Designing a minibinder for a Hyphomicrobium cupin protein

A glutamate on one strand of the target touches a serine, a tryptophan and a lysine of the starting binder at once. Around it lies a site built from strands, loops and a little helix, with both hydrophobic and charged patches. The target is a cupin domain-containing protein from Hyphomicrobium sp., possibly just one domain of it, and the binder is a 67-residue, three-helix minibinder.

Target sequence: MNIHDVSTLLDAMPVAHVTPDMSEGDAIDCMRVLGTFQGCLMGLVHFHGQTGWERHAGGDEMLFILEGETELTQLTPDGEIQKTARKGDVVQIPAGVWHSQRTLSPVKLMFLTVSEGSEGRATRPTGP

Starting binder sequence: MEDSPFSWKFRLAFSKPLRKLREKGLSEEEAKEELKKVMRKYSLSSDASDVLDKIAEKMVEDFYKNN

Folding the sequences together gives this model.
């Protein structure tokens, strides 16, 4: 049985300033892996900025927003959906769906992410 | 490179360590072993080790293929 004090861990983690191409400096201390859960990696990240695009064919992704606000963009066949998540929100992102984040303030979040079948792009993906 | 087989979180955390290993002149196989050690350092639980090892190997393979 493992118990994680995520508030204390996140408070000790510096903020990473992210761009879609991830050309930033040393951000290794801005992420922590807590373990696994039902085939997902369970971890923490503290960041501010615009992520690139990603999708996870291996399963749904969950984000729990512990601090800050983030605008999530999800691609659909007909365009895109944008929604803002904030402290206390849980975000569920379906498997295989392209998505990105633009933070409105620095974000501390916990993630459950399947690494198998993950893909990333610096620019908006084209095609279905 | 615009395309990546990894979550942005792993690129954020480990791209710079990976570049440093290549700059030291490590072979692909040596870099895999070293990146595994780096990733394990940032895991609070040993139950993730197998998944992280696979991610480390794939990151090194991708980096060395594209350089």
């Amino acid at each position: 049985m493992n118990i994680h004090d995520v508030s204390t861990l996140l408070d000790a983690m510096p903020v990473a300033h992210v761009t879609p191409d991830m050309s930033e400096g040393d951000a290794i201390d801005c992420m922590r892996v807590l373990g696994t859960f039902q085939g997902c990696l369970m971890g923490l990240v503290h960041f501010h900025g615009q992520t690139g695009w990603e999708r996870h064919a291996g399963g749904d992704e969950m984000l729990f927003i512990l601090e800050g606000e983030t605008e999530l963009t999800q691609l659909t066949p007909d365009g895109e959906i944008q929604k803002t998540a904030r402290k206390g929100d849980v975000v569920q992102i379906p498997a295989g769906v392209w998505h990105s984040q633009r933070t409105l303030s620095p974000v501390k979040l916990m993630f459950l992410t399947v690494s198998e079948g993950s893909e990333g792009r610096a620019t908006r993906p084209t095609g279905p | 490179m615009e395309d990546s087989p990894f979550s942005w979180k792993f690129r954020l955390a480990f791209s710079k360590p990976l570049r440093k290993l290549r700059e030291k002149g490590l072979s692909e196989e040596e870099a895999k072993e070293e990146l595994k050690k780096v990733m394990r350092k940032y895991s609070l639980s040993s139950d993730a080790s197998d998944v992280l090892d696979k991610i480390a190997e794939k990151m090194v393979e991708d980096f060395y293929k594209n350089n």

All structures and outcomes here come from computation, and none was measured in an experiment.

The glutamate is target E54, and its partners are binder S7, W8 and K9. Each candidate carries one mutation in the binder and is compared with the incumbent, the best design up to that point.

1. Problem: Y42R replaces a tyrosine in the binder's second helix with arginine. How does the candidate fare against the starting design? Solution: It is predicted to improve binding. The tyrosine lies against target I28, D29 and R32 and hydrogen-bonds to D29. Arginine forms a salt bridge with D29 and a hydrogen bond to the backbone of I28, keeping the main-chain bond to target V33. These polar contacts seem to outweigh the nearby positive charge of R32 and a lost hydrogen bond between binder E2 and target T123. Y42R is carried forward.

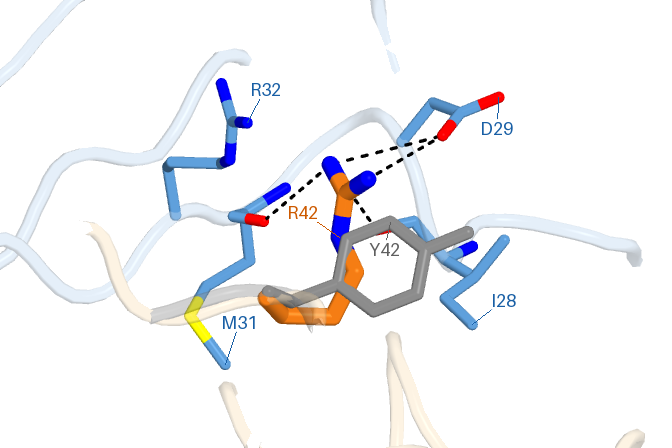
Y42R beside target I28, D29, M31 and R32, with the old side chain in gray, the new one in orange and target residues in blue. Here and below, any dashes link polar atoms that lie close in one sampled model; the text follows the consensus of the predictions, so the two can differ.

2. Problem: A13S adds a hydroxyl to a small side chain in the first helix. What is the effect? Solution: Predicted binding is weaker. Both residues touch target M31, but serine finds no hydrogen-bond partner on the target. An unpaired polar group beside a methionine is probably costly, and serine also favors helices less than alanine does. A13 stays.

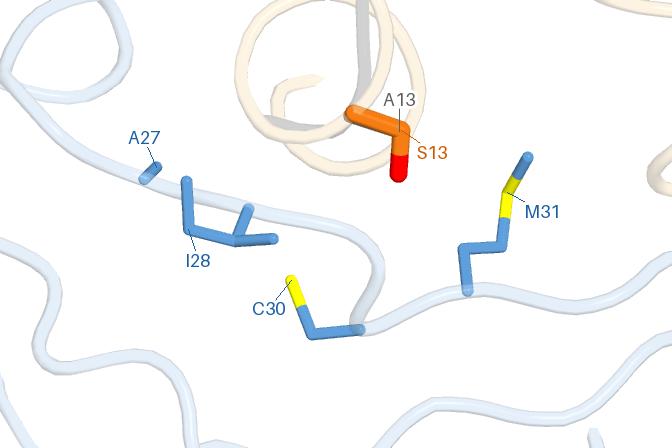
A13S with target A27, I28, C30 and M31.

3. Problem: S4K puts a long, positive side chain in the binder's N-terminal loop. How does it rank? Solution: It ranks higher. The local contacts do not explain why, since either residue makes only a main-chain hydrogen bond with target G120. Elsewhere, salt bridges appear from binder R19 to target E24 and from binder K58 to target E116, while binder D3 comes near the like charge of target E119. The benefit may be indirect. S4K joins Y42R in the incumbent.

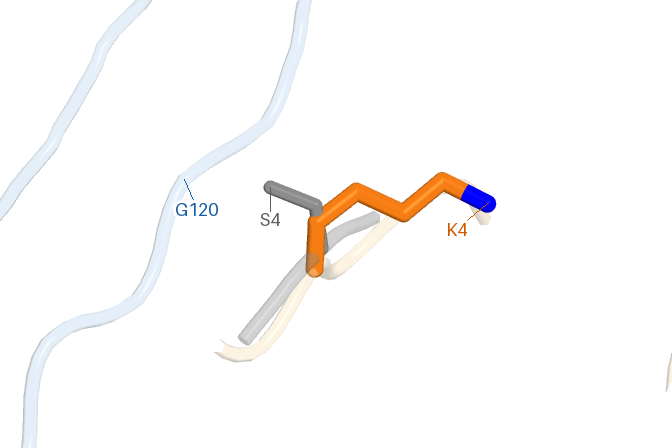
S4K with target G120.

4. Problem: R42Y returns tyrosine to the second helix, now with K4 present. What happens? Solution: Predicted affinity falls. Tyrosine rests against target I28 and R32 and keeps the main-chain bond to V33. It gives up arginine's salt bridge with target D29 and its hydrogen bonds to the backbone of I28 and, in this model, M31. Relief from the charge of R32 apparently does not compensate, so R42 is retained.

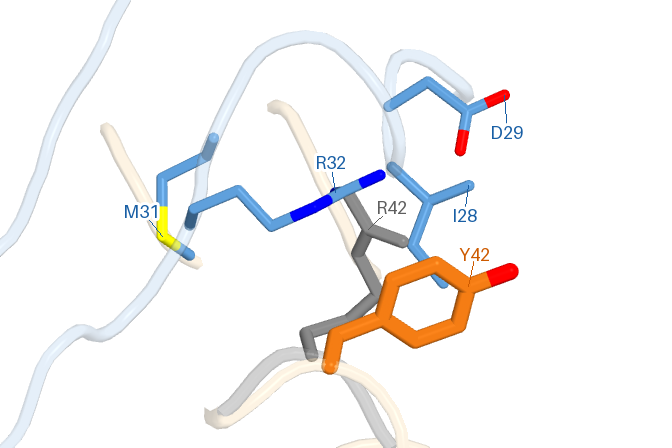
R42Y with target I28, D29, M31 and R32.

5. Problem: F14M trades an aromatic ring in the first helix for a flexible hydrophobic chain. What follows? Solution: The result is a predicted loss. Phenylalanine spans target I28 and M31, whereas methionine reaches only I28. Binder L12 also loses touch with target V18, and the bridge from binder K58 to target E116 disappears. The broad ring probably covers this nonpolar patch better, and F14 remains.

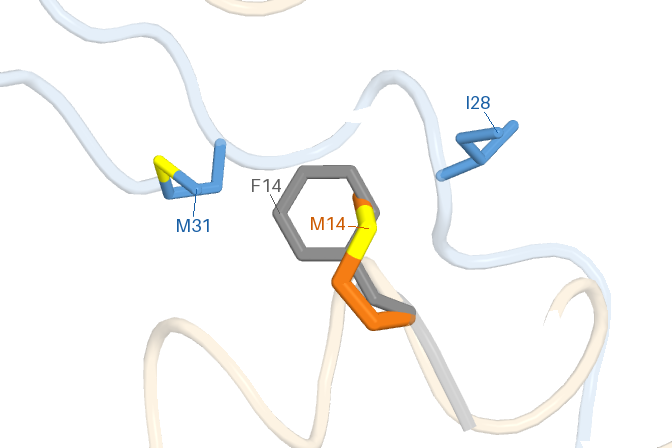
F14M with target I28 and M31.

6. Problem: M1E makes the binder's first residue acidic. How does the candidate compare? Solution: Predicted affinity rises. Methionine has no consistent contact with the target. Glutamate settles along target R121, A122 and T123, forming a salt bridge with R121 and hydrogen bonds to the backbone of A122 and T123 and to the T123 side chain. Binder D3 also gains contact with target W98. A carboxylate suits this cluster of hydrogen-bond donors and likely anchors a loose end. M1E enters the incumbent alongside S4K and Y42R.

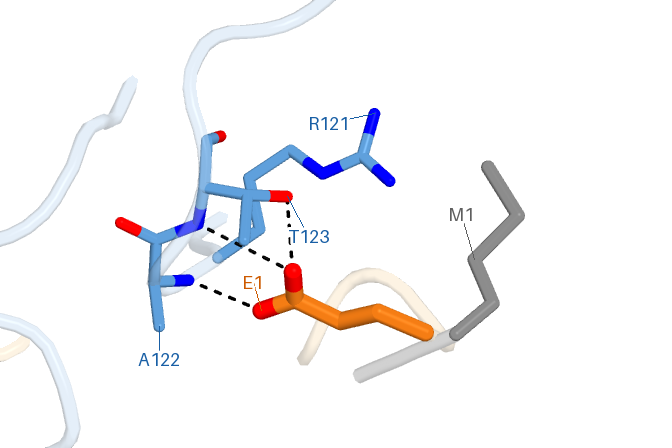
M1E with target R121, A122 and T123.

7. Problem: S7Y places a large aromatic residue just before the first helix. What does it do to the prediction? Solution: It brings a large predicted loss. Serine's hydrogen bond to target E54 is gone. Tyrosine instead meets target H56, T113 and S115 and hydrogen-bonds to the S115 backbone, while binder E1 loses some of its hold on target R121 and A122. The ring may displace the N-terminal loop, at a cost its new contacts cannot repay. S7 stays.

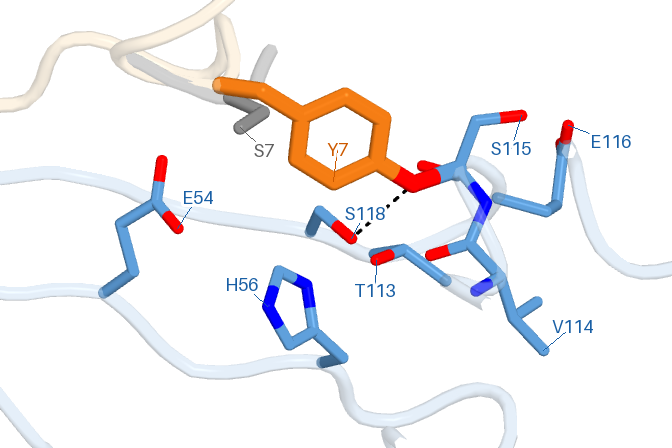
S7Y with target E54, H56, T113, S115 and neighboring residues.

8. Problem: K4L makes position 4 of the N-terminal loop hydrophobic. Where does this candidate rank? Solution: It ranks lower. Leucine keeps the main-chain bond with target G120 and adds contact with G120, R121 and A122. However, binder E1 loses its hydrogen bonds to the backbone of target A122 and T123. Leucine may compete with E1 for the same stretch of target, which neither serine nor lysine appears to do. K4 is kept.

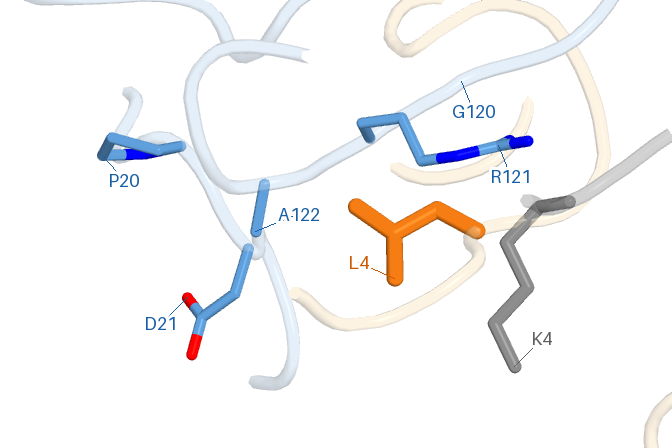
K4L with target P20, D21, G120, R121 and A122.

9. Problem: E1D shortens the N-terminal acid by a methylene group. Does the length matter? Solution: Predicted binding is about the same. Aspartate reproduces the salt bridge with target R121 and the hydrogen bonds to A122 and T123, though binder D3 no longer touches target W98. The carboxylate seems to count for more than its reach, perhaps because a chain end adjusts easily. The incumbent keeps E1.

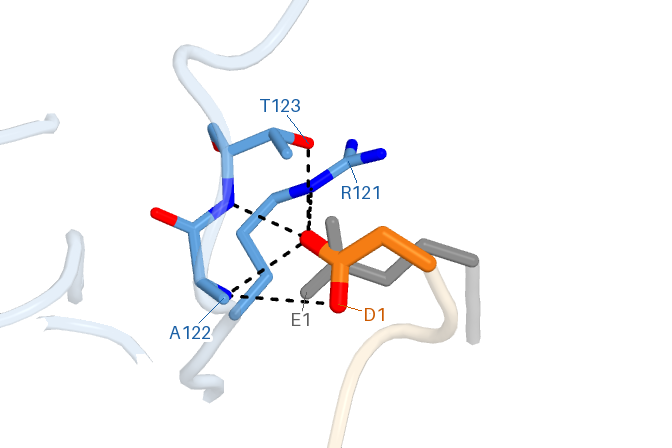
E1D with target R121, A122 and T123.

10. Problem: R42H puts an imidazole ring in the second helix. How does it compare with arginine? Solution: The two rank about equally. Histidine lacks the salt bridge with target D29 and the main-chain bond to V33, but it hydrogen-bonds to the backbone of I28 and M31 and avoids the like-charge pairing with R32. Arginine and histidine both donate to the I28 backbone, which tyrosine does not, so that bond may matter more than the salt bridge. R42 stays.

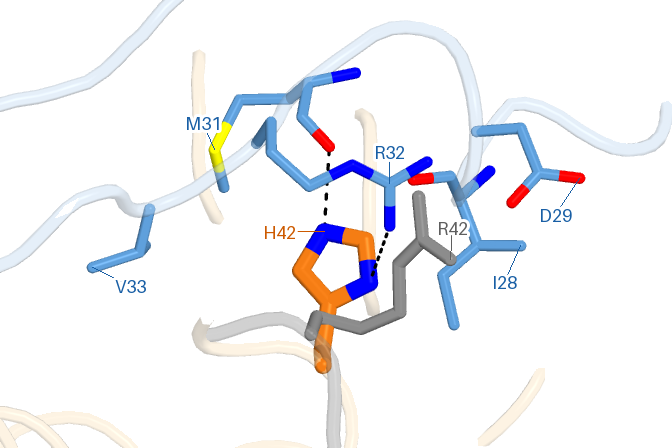
R42H with target I28, D29, M31, R32 and V33.

11. Problem: V51L enlarges a hydrophobic residue in the third helix. What is the outcome? Solution: Predicted affinity barely moves. Valine and leucine both lean on target L41, and the extra carbon finds no new partner. Binder D3 loses contact with target W98, at no evident cost. Either aliphatic side chain appears adequate, and V51 remains.

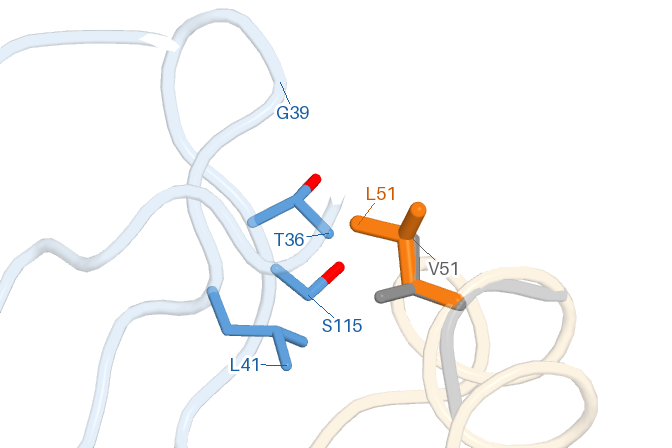
V51L with target T36, G39, L41 and S115.

12. Problem: R11Q removes a positive charge from the first helix. How does the prediction respond? Solution: There is no clear change. Arginine touches target M22 without forming a salt bridge, and glutamine keeps that contact. The charge therefore seems to contribute little at the interface. R11 is left in place.

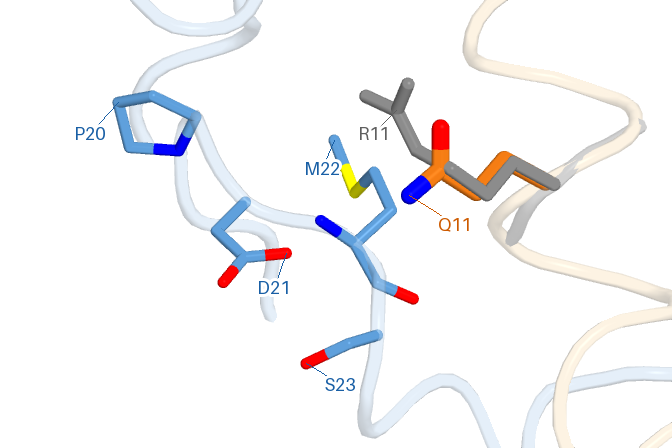
R11Q with target P20, D21, M22 and S23.

13. Problem: K16L swaps a lysine farther along the first helix for leucine. What is the effect? Solution: Predicted binding holds level. Leucine still touches target D26 but cannot make the salt bridge that lysine forms with it in the incumbent. Meanwhile binder R11 gains a hydrogen bond to the backbone of target P20. Either that offsets the loss or the bridge is worth little. K16 stays.

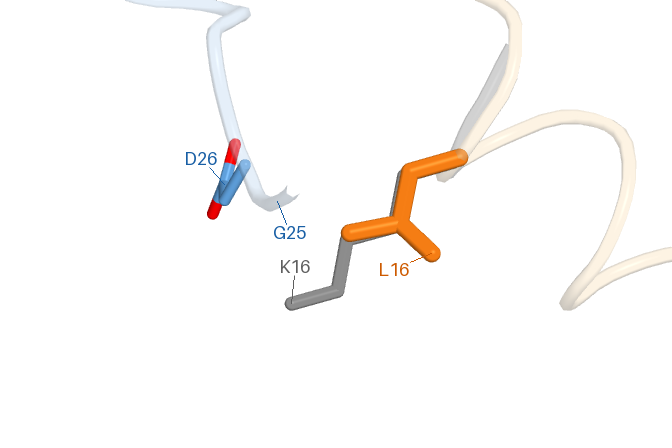
K16L with target G25 and D26.

14. Problem: D47N turns an acid in the third helix into an amide. How does it rank? Solution: It roughly ties with the incumbent. Asparagine preserves the hydrogen bonds to the backbone and side chain of target T36, losing only the contact with G35. The position appears to need hydrogen bonding rather than charge. D47 is retained.

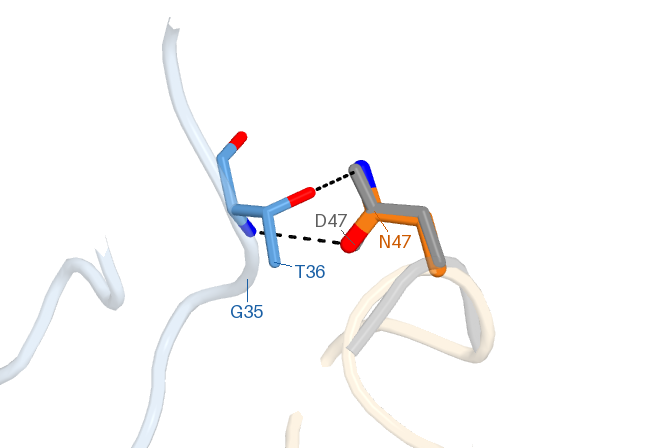
D47N with target G35 and T36.

15. Problem: A48V adds two methyl groups to an alanine in the third helix. What happens? Solution: Predicted binding is much weaker. Alanine sits against target G35, and valine presses on V33 and T36 as well. Binder S43 loses contact with target V33 and binder D47 with G35, while contacts shift as far away as the N-terminal loop. A glycine lets a helix approach closely, so the branched side chain probably wedges the surfaces out of position. A48 stays.

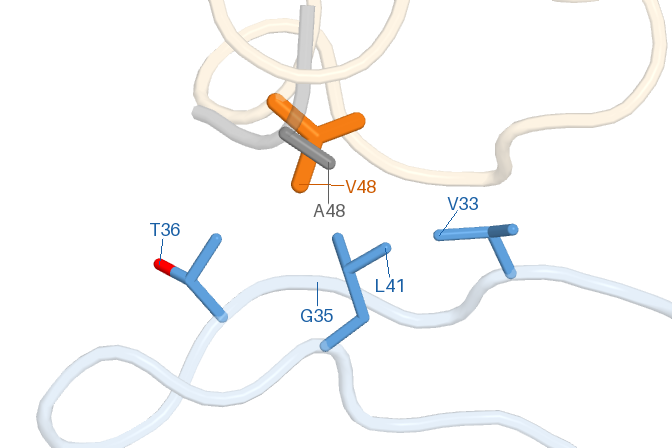
A48V with target V33, G35, T36 and L41.

16. Problem: K16R exchanges one basic side chain for another in the first helix. How does the candidate fare? Solution: Predicted affinity is essentially unchanged. Arginine touches target D26 but, like leucine, makes no salt bridge with it. Since both rank alongside lysine, that bridge looks dispensable. The incumbent keeps K16.

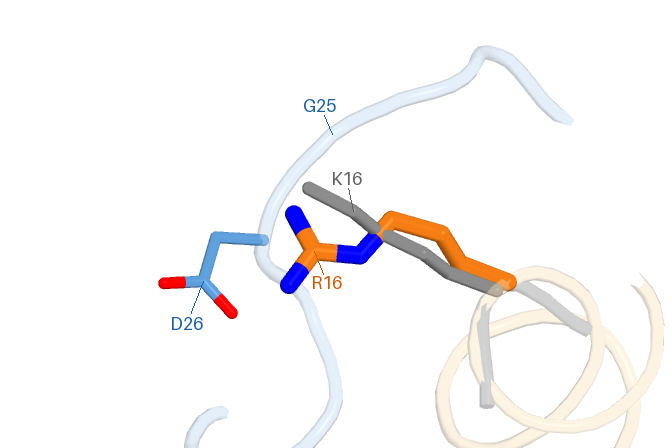
K16R with target G25 and D26.

17. Problem: L12M replaces a branched hydrophobic residue in the first helix with an unbranched one. What follows? Solution: There is neither a predicted gain nor a loss of note. Methionine keeps leucine's contacts with target A16 and V18 and trades M22 and A27 for S23, C30 and V45. Binder W8 loses touch with target M22, and binder F10 with V33. The changes seem to cancel, suggesting a pocket that accepts either shape. L12 remains.

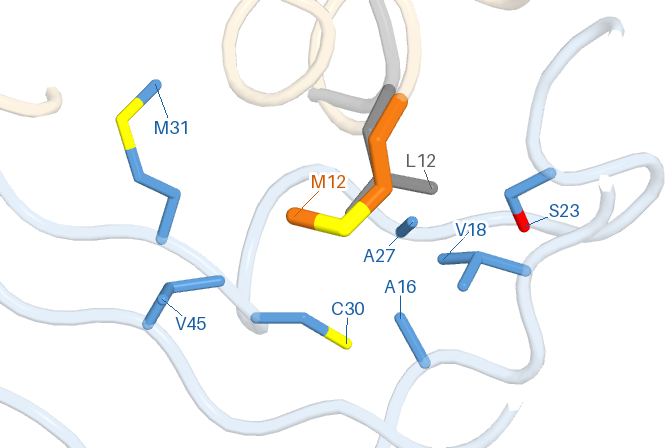
L12M with target A16, V18, S23, A27, C30, M31 and V45.

The best design overall is candidate 6, which combines M1E, S4K and Y42R. It ranks far higher than the start, and its interface is predicted with confidence.

Final binder sequence: EEDKPFSWKFRLAFSKPLRKLREKGLSEEEAKEELKKVMRKRSLSSDASDVLDKIAEKMVEDFYKNN

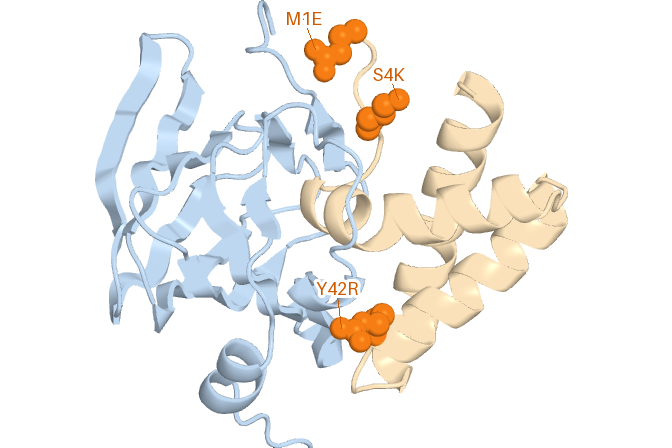
The final complex, with the target in pale blue, the binder in pale orange and the side chains that differ from the start as orange spheres.

On this target, the predictions favor a hydrophobic first helix held by polar anchors. Binder W8, F10, L12 and F14 cover a surface that includes target V18, M22, I28, M31, V45 and F47. A ring is preferred over methionine at 14, while leucine or methionine serves at 12. Binder K9 bridges to target E54 and E61, and L44 and L52 add nonpolar contact, though these residues, like W8 and F10, are never varied.

For anchors, the predictions favor an acid at binder position 1 facing target R121 to T123, a small hydrogen-bonding residue at 7 facing target E54, and arginine or histidine at 42 donating to the target I28 backbone. Lysine is preferred at 4, for reasons that remain uncertain. Aspartate or asparagine suits 47, valine or leucine suits 51, and the charges at 11 and 16 appear optional.

The largest predicted losses come from added bulk at binder positions 7 and 48, even though both larger residues touch more of the target. The predictions also argue against serine at 13, leucine at 4 and tyrosine at 42. They favor keeping alanine against target M31 and G35, and judging any new contact by what it displaces.